User: How does a helical binder cover a surface where greasy side chains lie among charges and exposed backbone? That is the problem posed by this site on a bacterial DUF3168 domain-containing protein, and the starting design is a 63-residue minibinder.

Target sequence: MIKNLVQTTLDSALSGKDILVHDQTKSGDDASQYVVYSQSGDSEESFADDVPVMKKASISLKYYYRGSLVNTYAGRQAVRANEELIEASMSAAGFDLPFGKLDAGDVDDIGYFVTVFEFEYMRVI

Starting binder: MSAKEFQKFKKIARILQQLIKQTQRELYKNGNTDKELKRLLKILVRIFLELIREWREKFIFNQ

Folding the sequences together gives this model.
Amino acid sequence: MIKNLVQTTLDSALSGKDILVHDQTKSGDDASQYVVYSQSGDSEESFADDVPVMKKASISLKYYYRGSLVNTYAGRQAVRANEELIEASMSAAGFDLPFGKLDAGDVDDIGYFVTVFEFEYMRVI
Amino acid sequence: MSAKEFQKFKKIARILQQLIKQTQRELYKNGNTDKELKRLLKILVRIFLELIREWREKFIFNQ
Repeated sequence: MIKNLVQTTLDSALSGKDILVHDQTKSGDDASQYVVYSQSGDSEESFADDVPVMKKASISLKYYYRGSLVNTYAGRQAVRANEELIEASMSAAGFDLPFGKLDAGDVDDIGYFVTVFEFEYMRVI
Repeated sequence: MSAKEFQKFKKIARILQQLIKQTQRELYKNGNTDKELKRLLKILVRIFLELIREWREKFIFNQ
């Protein structure tokens, strides 16, 4: 349910960009950039008198892009714009980013840079 | 949990982000070939993510 909101939000926001959005694992090879998300902490709802009063979820989202994309000014600007678009669209959908995004570089040593977004969703119903 | 405790987590997270940025800058100086800096980068990112996980368990975790 919350993952459907993530998927729908990002498919819409990244529409027309060459960026596929994957649940948990990337499918396919040789993409120059892609997004992977997963639910990293899980507390769905709290109740008062059997009526839900709060929804909570935690989403770990990673935006991968080839290091070669940021060798040019245009590539760097496009990557930064995509990061801003991810953050803004997720915020509009109700996800908070309390610790900001993390530019982790090629931390996995795979030729892809990664920006990590640890989102928190909490809505009073 | 107190707002003071959350600000402590945020302060530590900011320090880690700066260390990660510094580590990446040093890596770029040598074309990303320094194995000890790569190891340090992995450790710092892991610590950052573990800090967030700890915060989640203490403060947004519900019954």

Model: Burying nonpolar surface is generally favorable, but polar groups that lose their water need new partners. Here two binder helices lie against strands and loops that present nonpolar F99, L102 and V107 alongside acidic D109, E118 and E120. All structures and outcomes that follow are computed, with no experimental confirmation.

User: Take the best design so far as the parent sequence for each trial. What is the expected effect of F48W on binding?

Model: It is expected to enhance binding. In the binder's second helix, F48 rests on target L102. Tryptophan keeps that contact and reaches target E118, while binder Q17 also settles against L102. The larger ring probably covers this patch more fully. F48W joins the parent sequence.

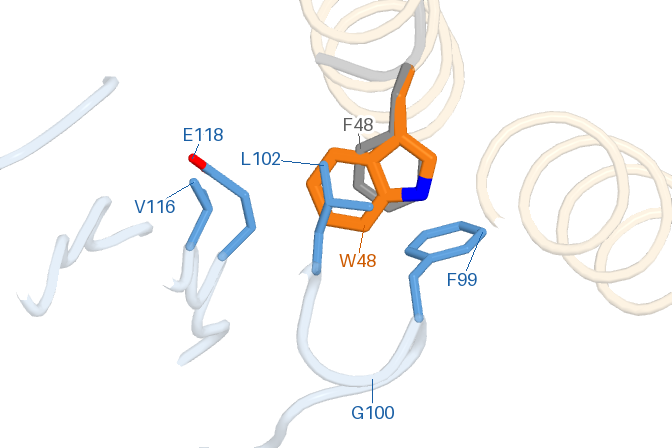
F48W near target L102 and E118, with the old side chain gray, the new one orange and target residues blue. These views use one predicted model apiece and draw its polar contacts as dashes; the discussion ignores those that don't recur across predictions.

User: How does R56D change affinity for the target?

Model: Predicted affinity falls sharply. Binder R56, in the second helix, forms salt bridges with target E118 and E120 and hydrogen bonds with target S40 and S58. Aspartate keeps the S58 bond and pairs with the target's K56, but loses both original bridges and puts negative charge beside E120. Binder W55 also leaves target P98. The acidic pair appears to need a positive partner.

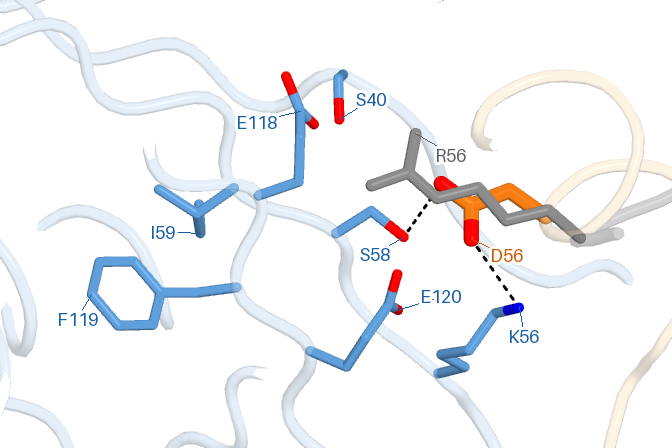
R56D with target S40, K56, S58, E118 and E120.

User: Does a variant with R56K and Q63N retain, exceed or fall short of the parent's binding?

Model: It is predicted to fall short. Lysine preserves both salt bridges and the bond to target S40, but not the bond to S58. Binder residue 63, at the tail, only grazes the target in either form. Arginine's branched head may serve more partners at once, though this trial cannot separate the two mutations.

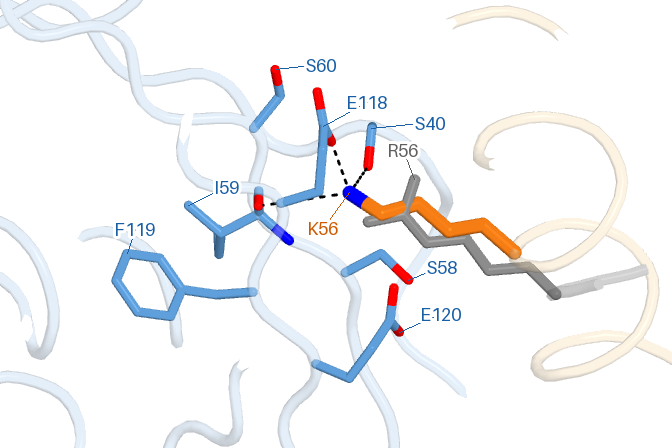
R56K with target S40, S58, E118 and E120.

User: Predict the direction in which V45L shifts affinity.

Model: Steeply downward, in the prediction. Binder V45, in the second helix, nestles among target L102, A104 and V107. Leucine loses L102, and a new contact between binder Q24 and A104 does not compensate. Both side chains are nonpolar, so shape is the likely issue: compact valine fits where longer leucine does not.

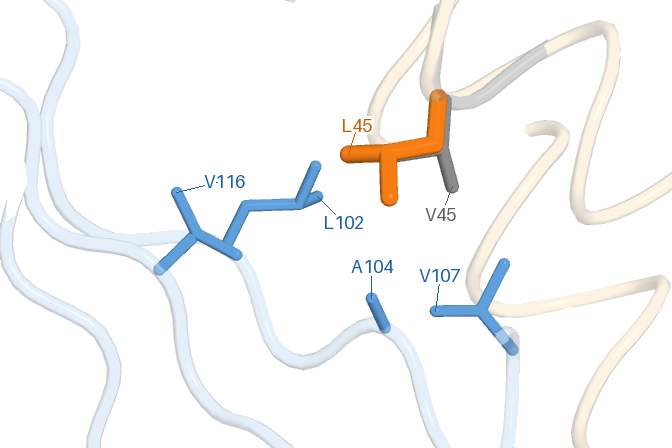
V45L with target L102, A104 and V107.

User: What should R25A together with I60F do to binding?

Model: The pair is expected to strengthen it. Binder position 25, in the first helix, has no lasting target contact either way. At the end of the second helix, F60 keeps isoleucine's backbone hydrogen bond to target K56 and adds packing against K56, E120 and M122. Binder F61 also gains target G41, S43 and S58. That added coverage is the plausible cause, although neither mutation is tried alone. Both are carried forward.

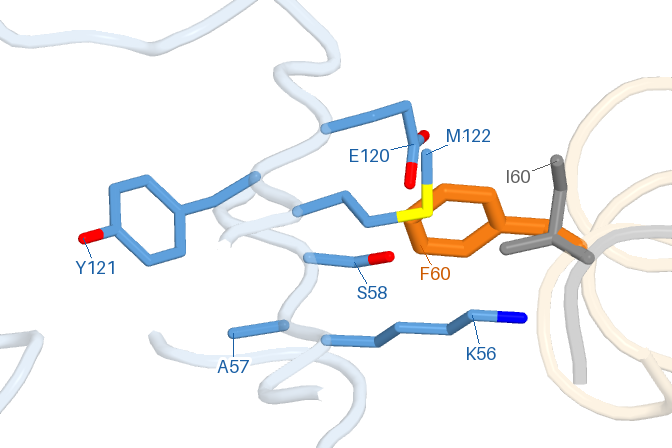
I60F with target K56, E120 and M122.

User: How does W55Y alter affinity?

Model: Predicted affinity is about unchanged, so the parent stays. Binder W55, in the second helix, touches target P98, F99 and E120, whereas tyrosine keeps only F99. Around it, binder A13 gains F99, V45 loses target A104, and R56 trades its serine bonds for the backbone of target E118 and F119. An aromatic ring against F99 may be enough.

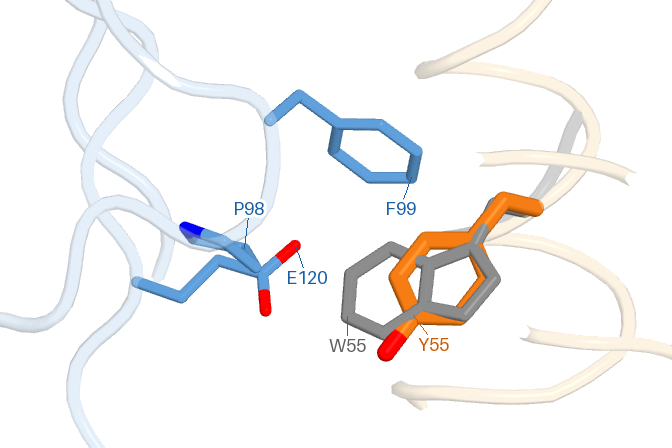
W55Y with target P98, F99 and E120.

User: Does L41K match, exceed or fall short of the parent?

Model: Its modelled binding falls short. Binder L41, early in the second helix, lies against target V107. Lysine still touches it, but binder V45 loses target A104. A flexible, charged side chain is probably a poorer cover for this nonpolar spot.

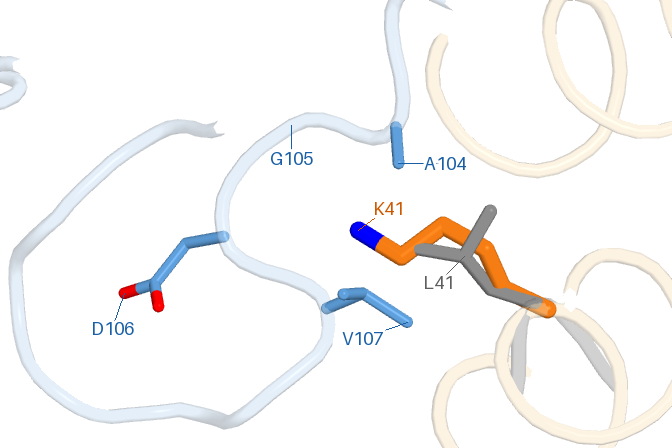
L41K with target A104 and V107.

User: Which way do I43R and W55Y together shift affinity?

Model: Neither way appreciably, by prediction, and neither is kept. Binder position 43, in the second helix, makes no steady target contact before or after. Tyrosine again retains only target F99, and binder R56 again switches to backbone partners. The resemblance to W55Y alone suggests that I43R matters little.

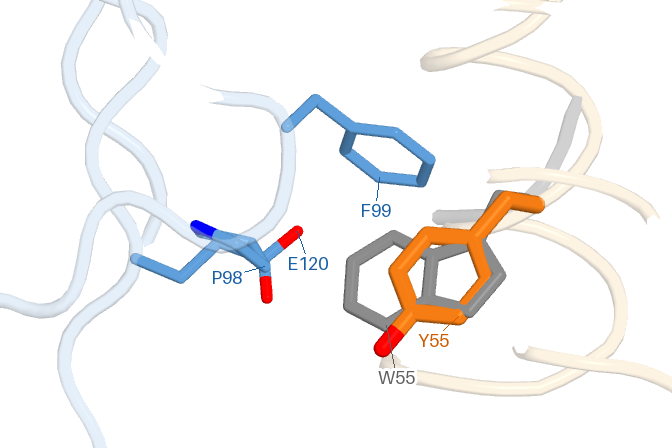
W55Y, from the variant also carrying I43R, with target P98, F99 and E120.

User: What is the expected effect of F9Y?

Model: Essentially none is expected, and F9 stays. This first-helix binder residue lies against target F99, as does tyrosine. The ring is preserved, and the added hydroxyl finds no target partner.

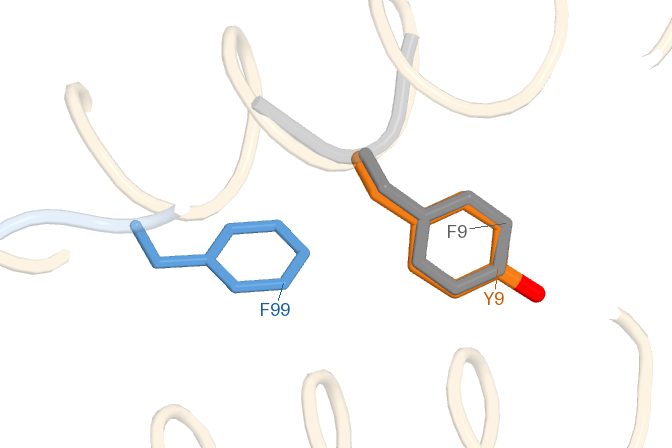
F9Y beside target F99.

User: How does I15E affect affinity?

Model: Computed affinity stays about level, and the parent is kept. Neither isoleucine nor glutamate at this first-helix position steadily touches the target, which probably explains why a new charge is tolerated.

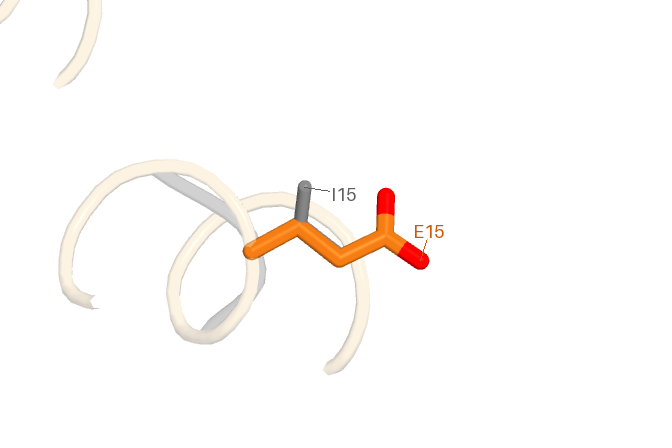
I15E, with no target residue close enough to be drawn.

User: Does F9V retain, exceed or fall short of the parent's binding?

Model: It is predicted to fall far short. Valine still touches target F99, and binder Q17 gains a bond to that residue's backbone, while distant binder F61 loses target G41, D42 and S43. Since tyrosine is tolerated, position 9 seems to need a broad aromatic face, which valine cannot supply.

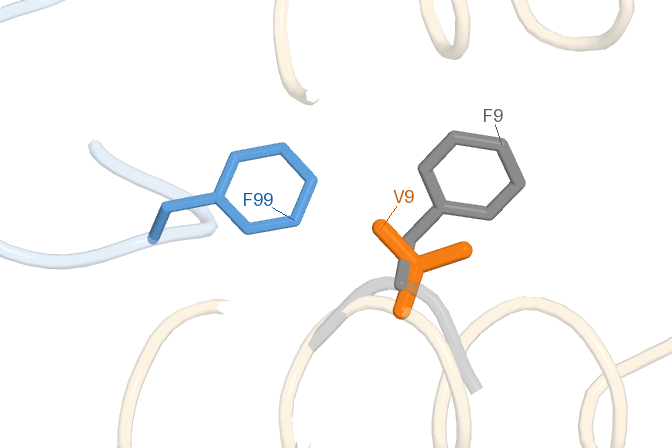
F9V beside target F99.

User: Predict which way W55I moves affinity.

Model: Predicted affinity drops steeply. Like tyrosine, isoleucine keeps only target F99, so losing P98 and E120 is not a sufficient explanation. Here the first helix is disturbed too: binder F6 leaves target P98, F9 leaves F99, and Q17 moves its hydrogen bond from the backbone of target K101 to that of F99. A ring at 55 may hold this cluster together.

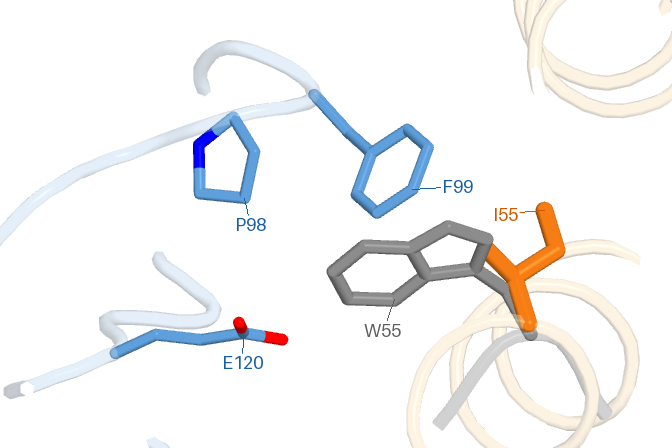
W55I with target P98, F99 and E120.

User: What is expected from K8R combined with L41K?

Model: Binding is expected to weaken. Binder position 8, in the first helix, has no steady target contact either way. Binder K41 touches target V107 and bonds to the backbone of A104, but V45 loses A104 and Q24 loses its bond to target G105. L41K alone also lowers predicted binding, making it the likely cause.

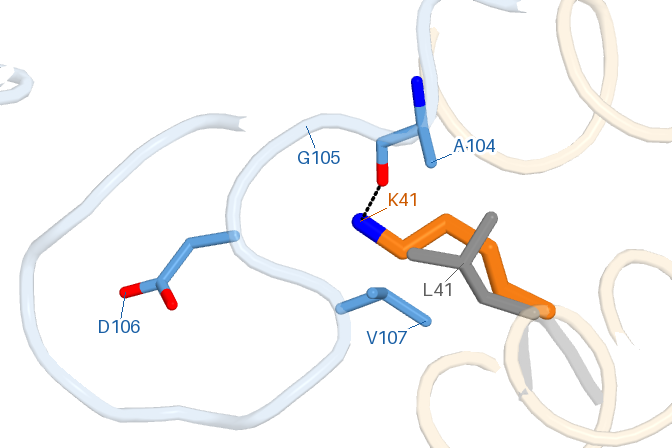
L41K, from the variant also carrying K8R, with target A104, G105 and V107.

User: How does K10R change affinity?

Model: It makes little predicted difference and is not adopted. Binder K10, in the first helix, leans on target F99. Arginine does too, adding a hydrogen bond to the backbone of target P98. Such a bond may merely replace one with water.

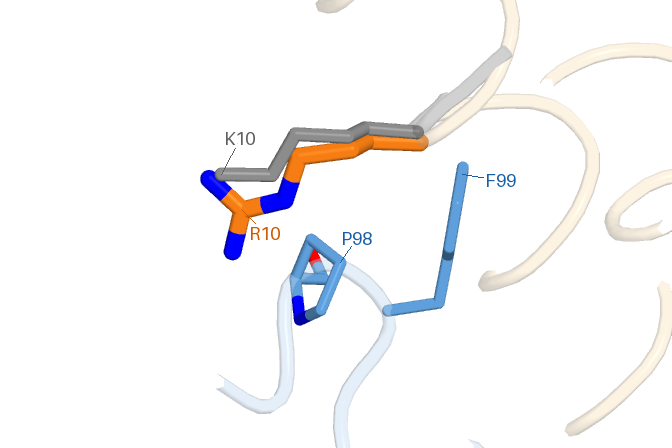
K10R with target P98 and F99.

User: With L19A and L41K, is the parent's binding retained, exceeded or missed?

Model: Modelled binding falls short. Binder position 19, in the first helix, makes no lasting target contact as either residue. Binder K41 again touches target V107 and bonds to the A104 backbone, while Q24 loses target G105. Binder W48 gains target V116, among other small shifts. The surrounding contacts differ across the L41K variants, so replacing leucine with lysine is itself the likeliest common cause.

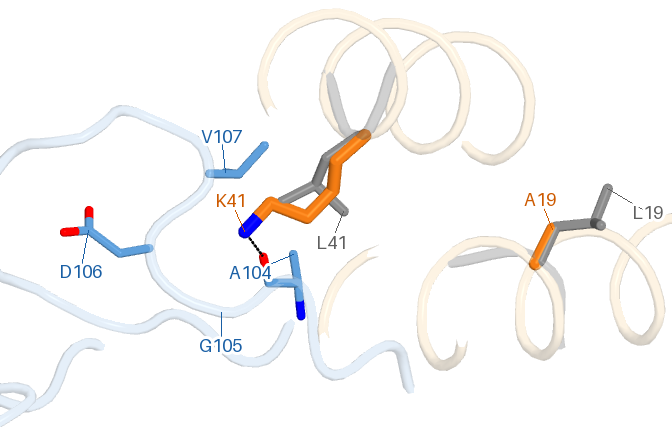
L41K and L19A, with target A104, G105 and V107.

User: In which direction does I20R shift affinity?

Model: Far downward in the prediction, which yields no reliable bound arrangement, so arginine's contacts cannot be described. Binder I20, in the first helix, sits against target L102. Forcing a long, charged side chain onto that nonpolar surface is a plausible problem.

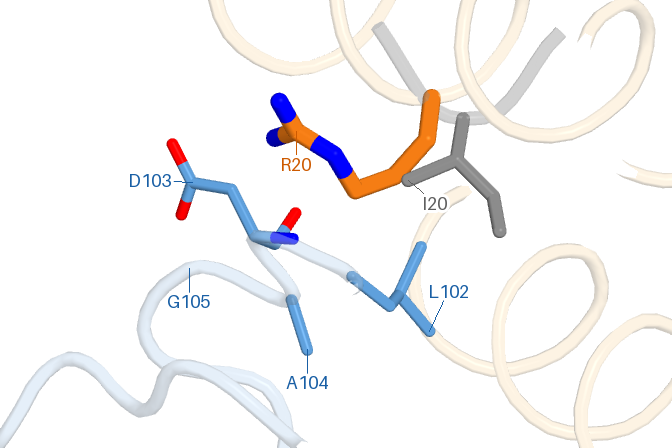
I20R with target L102, D103, A104 and G105.

User: What effect should Q63K have on binding?

Model: Little or none is expected, so Q63 remains. This terminal binder residue only brushes target E45 and K56, and lysine makes no steady contact. The tip of the tail seems to contribute little.

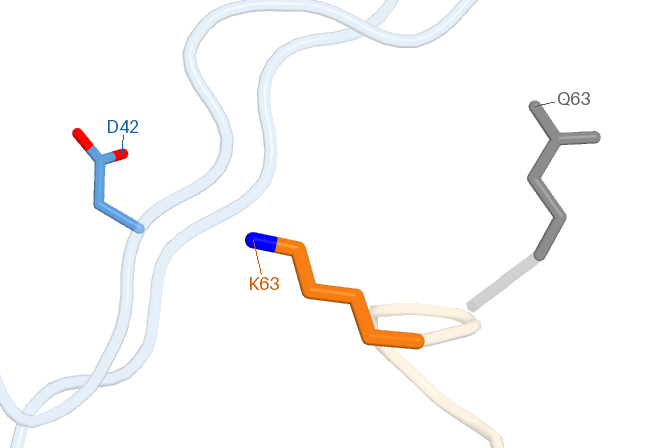
Q63K near target D42, with the old binder laid onto the new pose.

User: How does K10Q alter affinity?

Model: Predicted affinity holds roughly steady, and the parent stands. Glutamine keeps target F99 and bonds to the P98 backbone, so positive charge seems unnecessary here. Binder F61 gains target E44 and loses G41, D42 and S43. F9V loses those same contacts, which suggests they do not explain its large predicted drop.

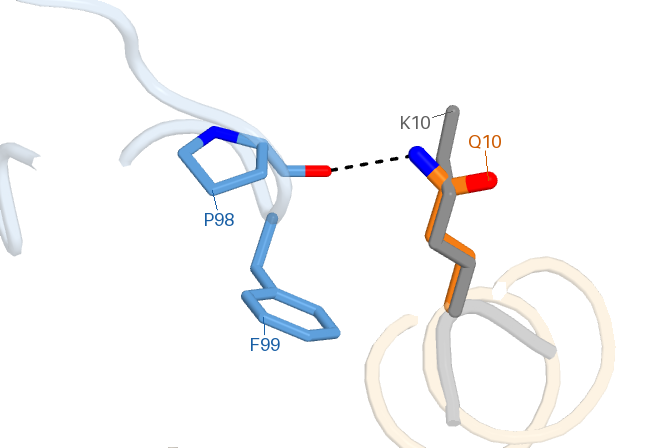
K10Q with target P98 and F99.

User: Which design is best overall?

Model: The one carrying F48W, R25A and I60F. Its predicted binding is far better than the start's, and its interface is modelled with confidence.

Final binder: MSAKEFQKFKKIARILQQLIKQTQAELYKNGNTDKELKRLLKILVRIWLELIREWREKFFFNQ

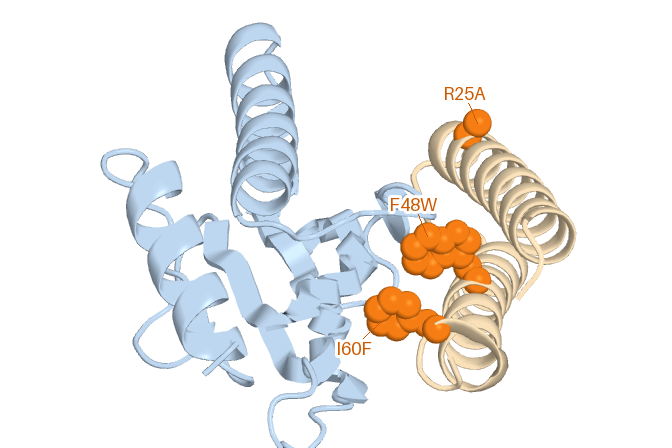
The final complex, with the target pale blue, the binder pale orange and side chains that differ from the start as orange spheres.

User: What does this target want from a binder?

Model: The predictions favor aromatic rings around target F99: phenylalanine or tyrosine at binder position 9, and tryptophan or tyrosine at 55. Along target L102, A104 and V107, they favor closely fitted nonpolar side chains, namely binder I20, L41 and V45, with tryptophan at 48 reaching from L102 to E118.

Target E118 and E120 call for a positive partner at binder 56, apparently best arginine, which can also bond to the neighboring serines. Phenylalanine at 60 looks useful against target K56, E120 and M122, though its evidence comes paired with R25A. Binder Q17 and Q24 bond to target backbone and K38 pairs with target D109, but no trial mutates them. Binder positions 10, 15, 43 and 63 tolerate the polar replacements tried.

The predictions argue against swapping the rings at 9 or 55 for branched aliphatic side chains, lengthening 45 to leucine, putting positive charge at 20 or 41, or placing an acid at 56.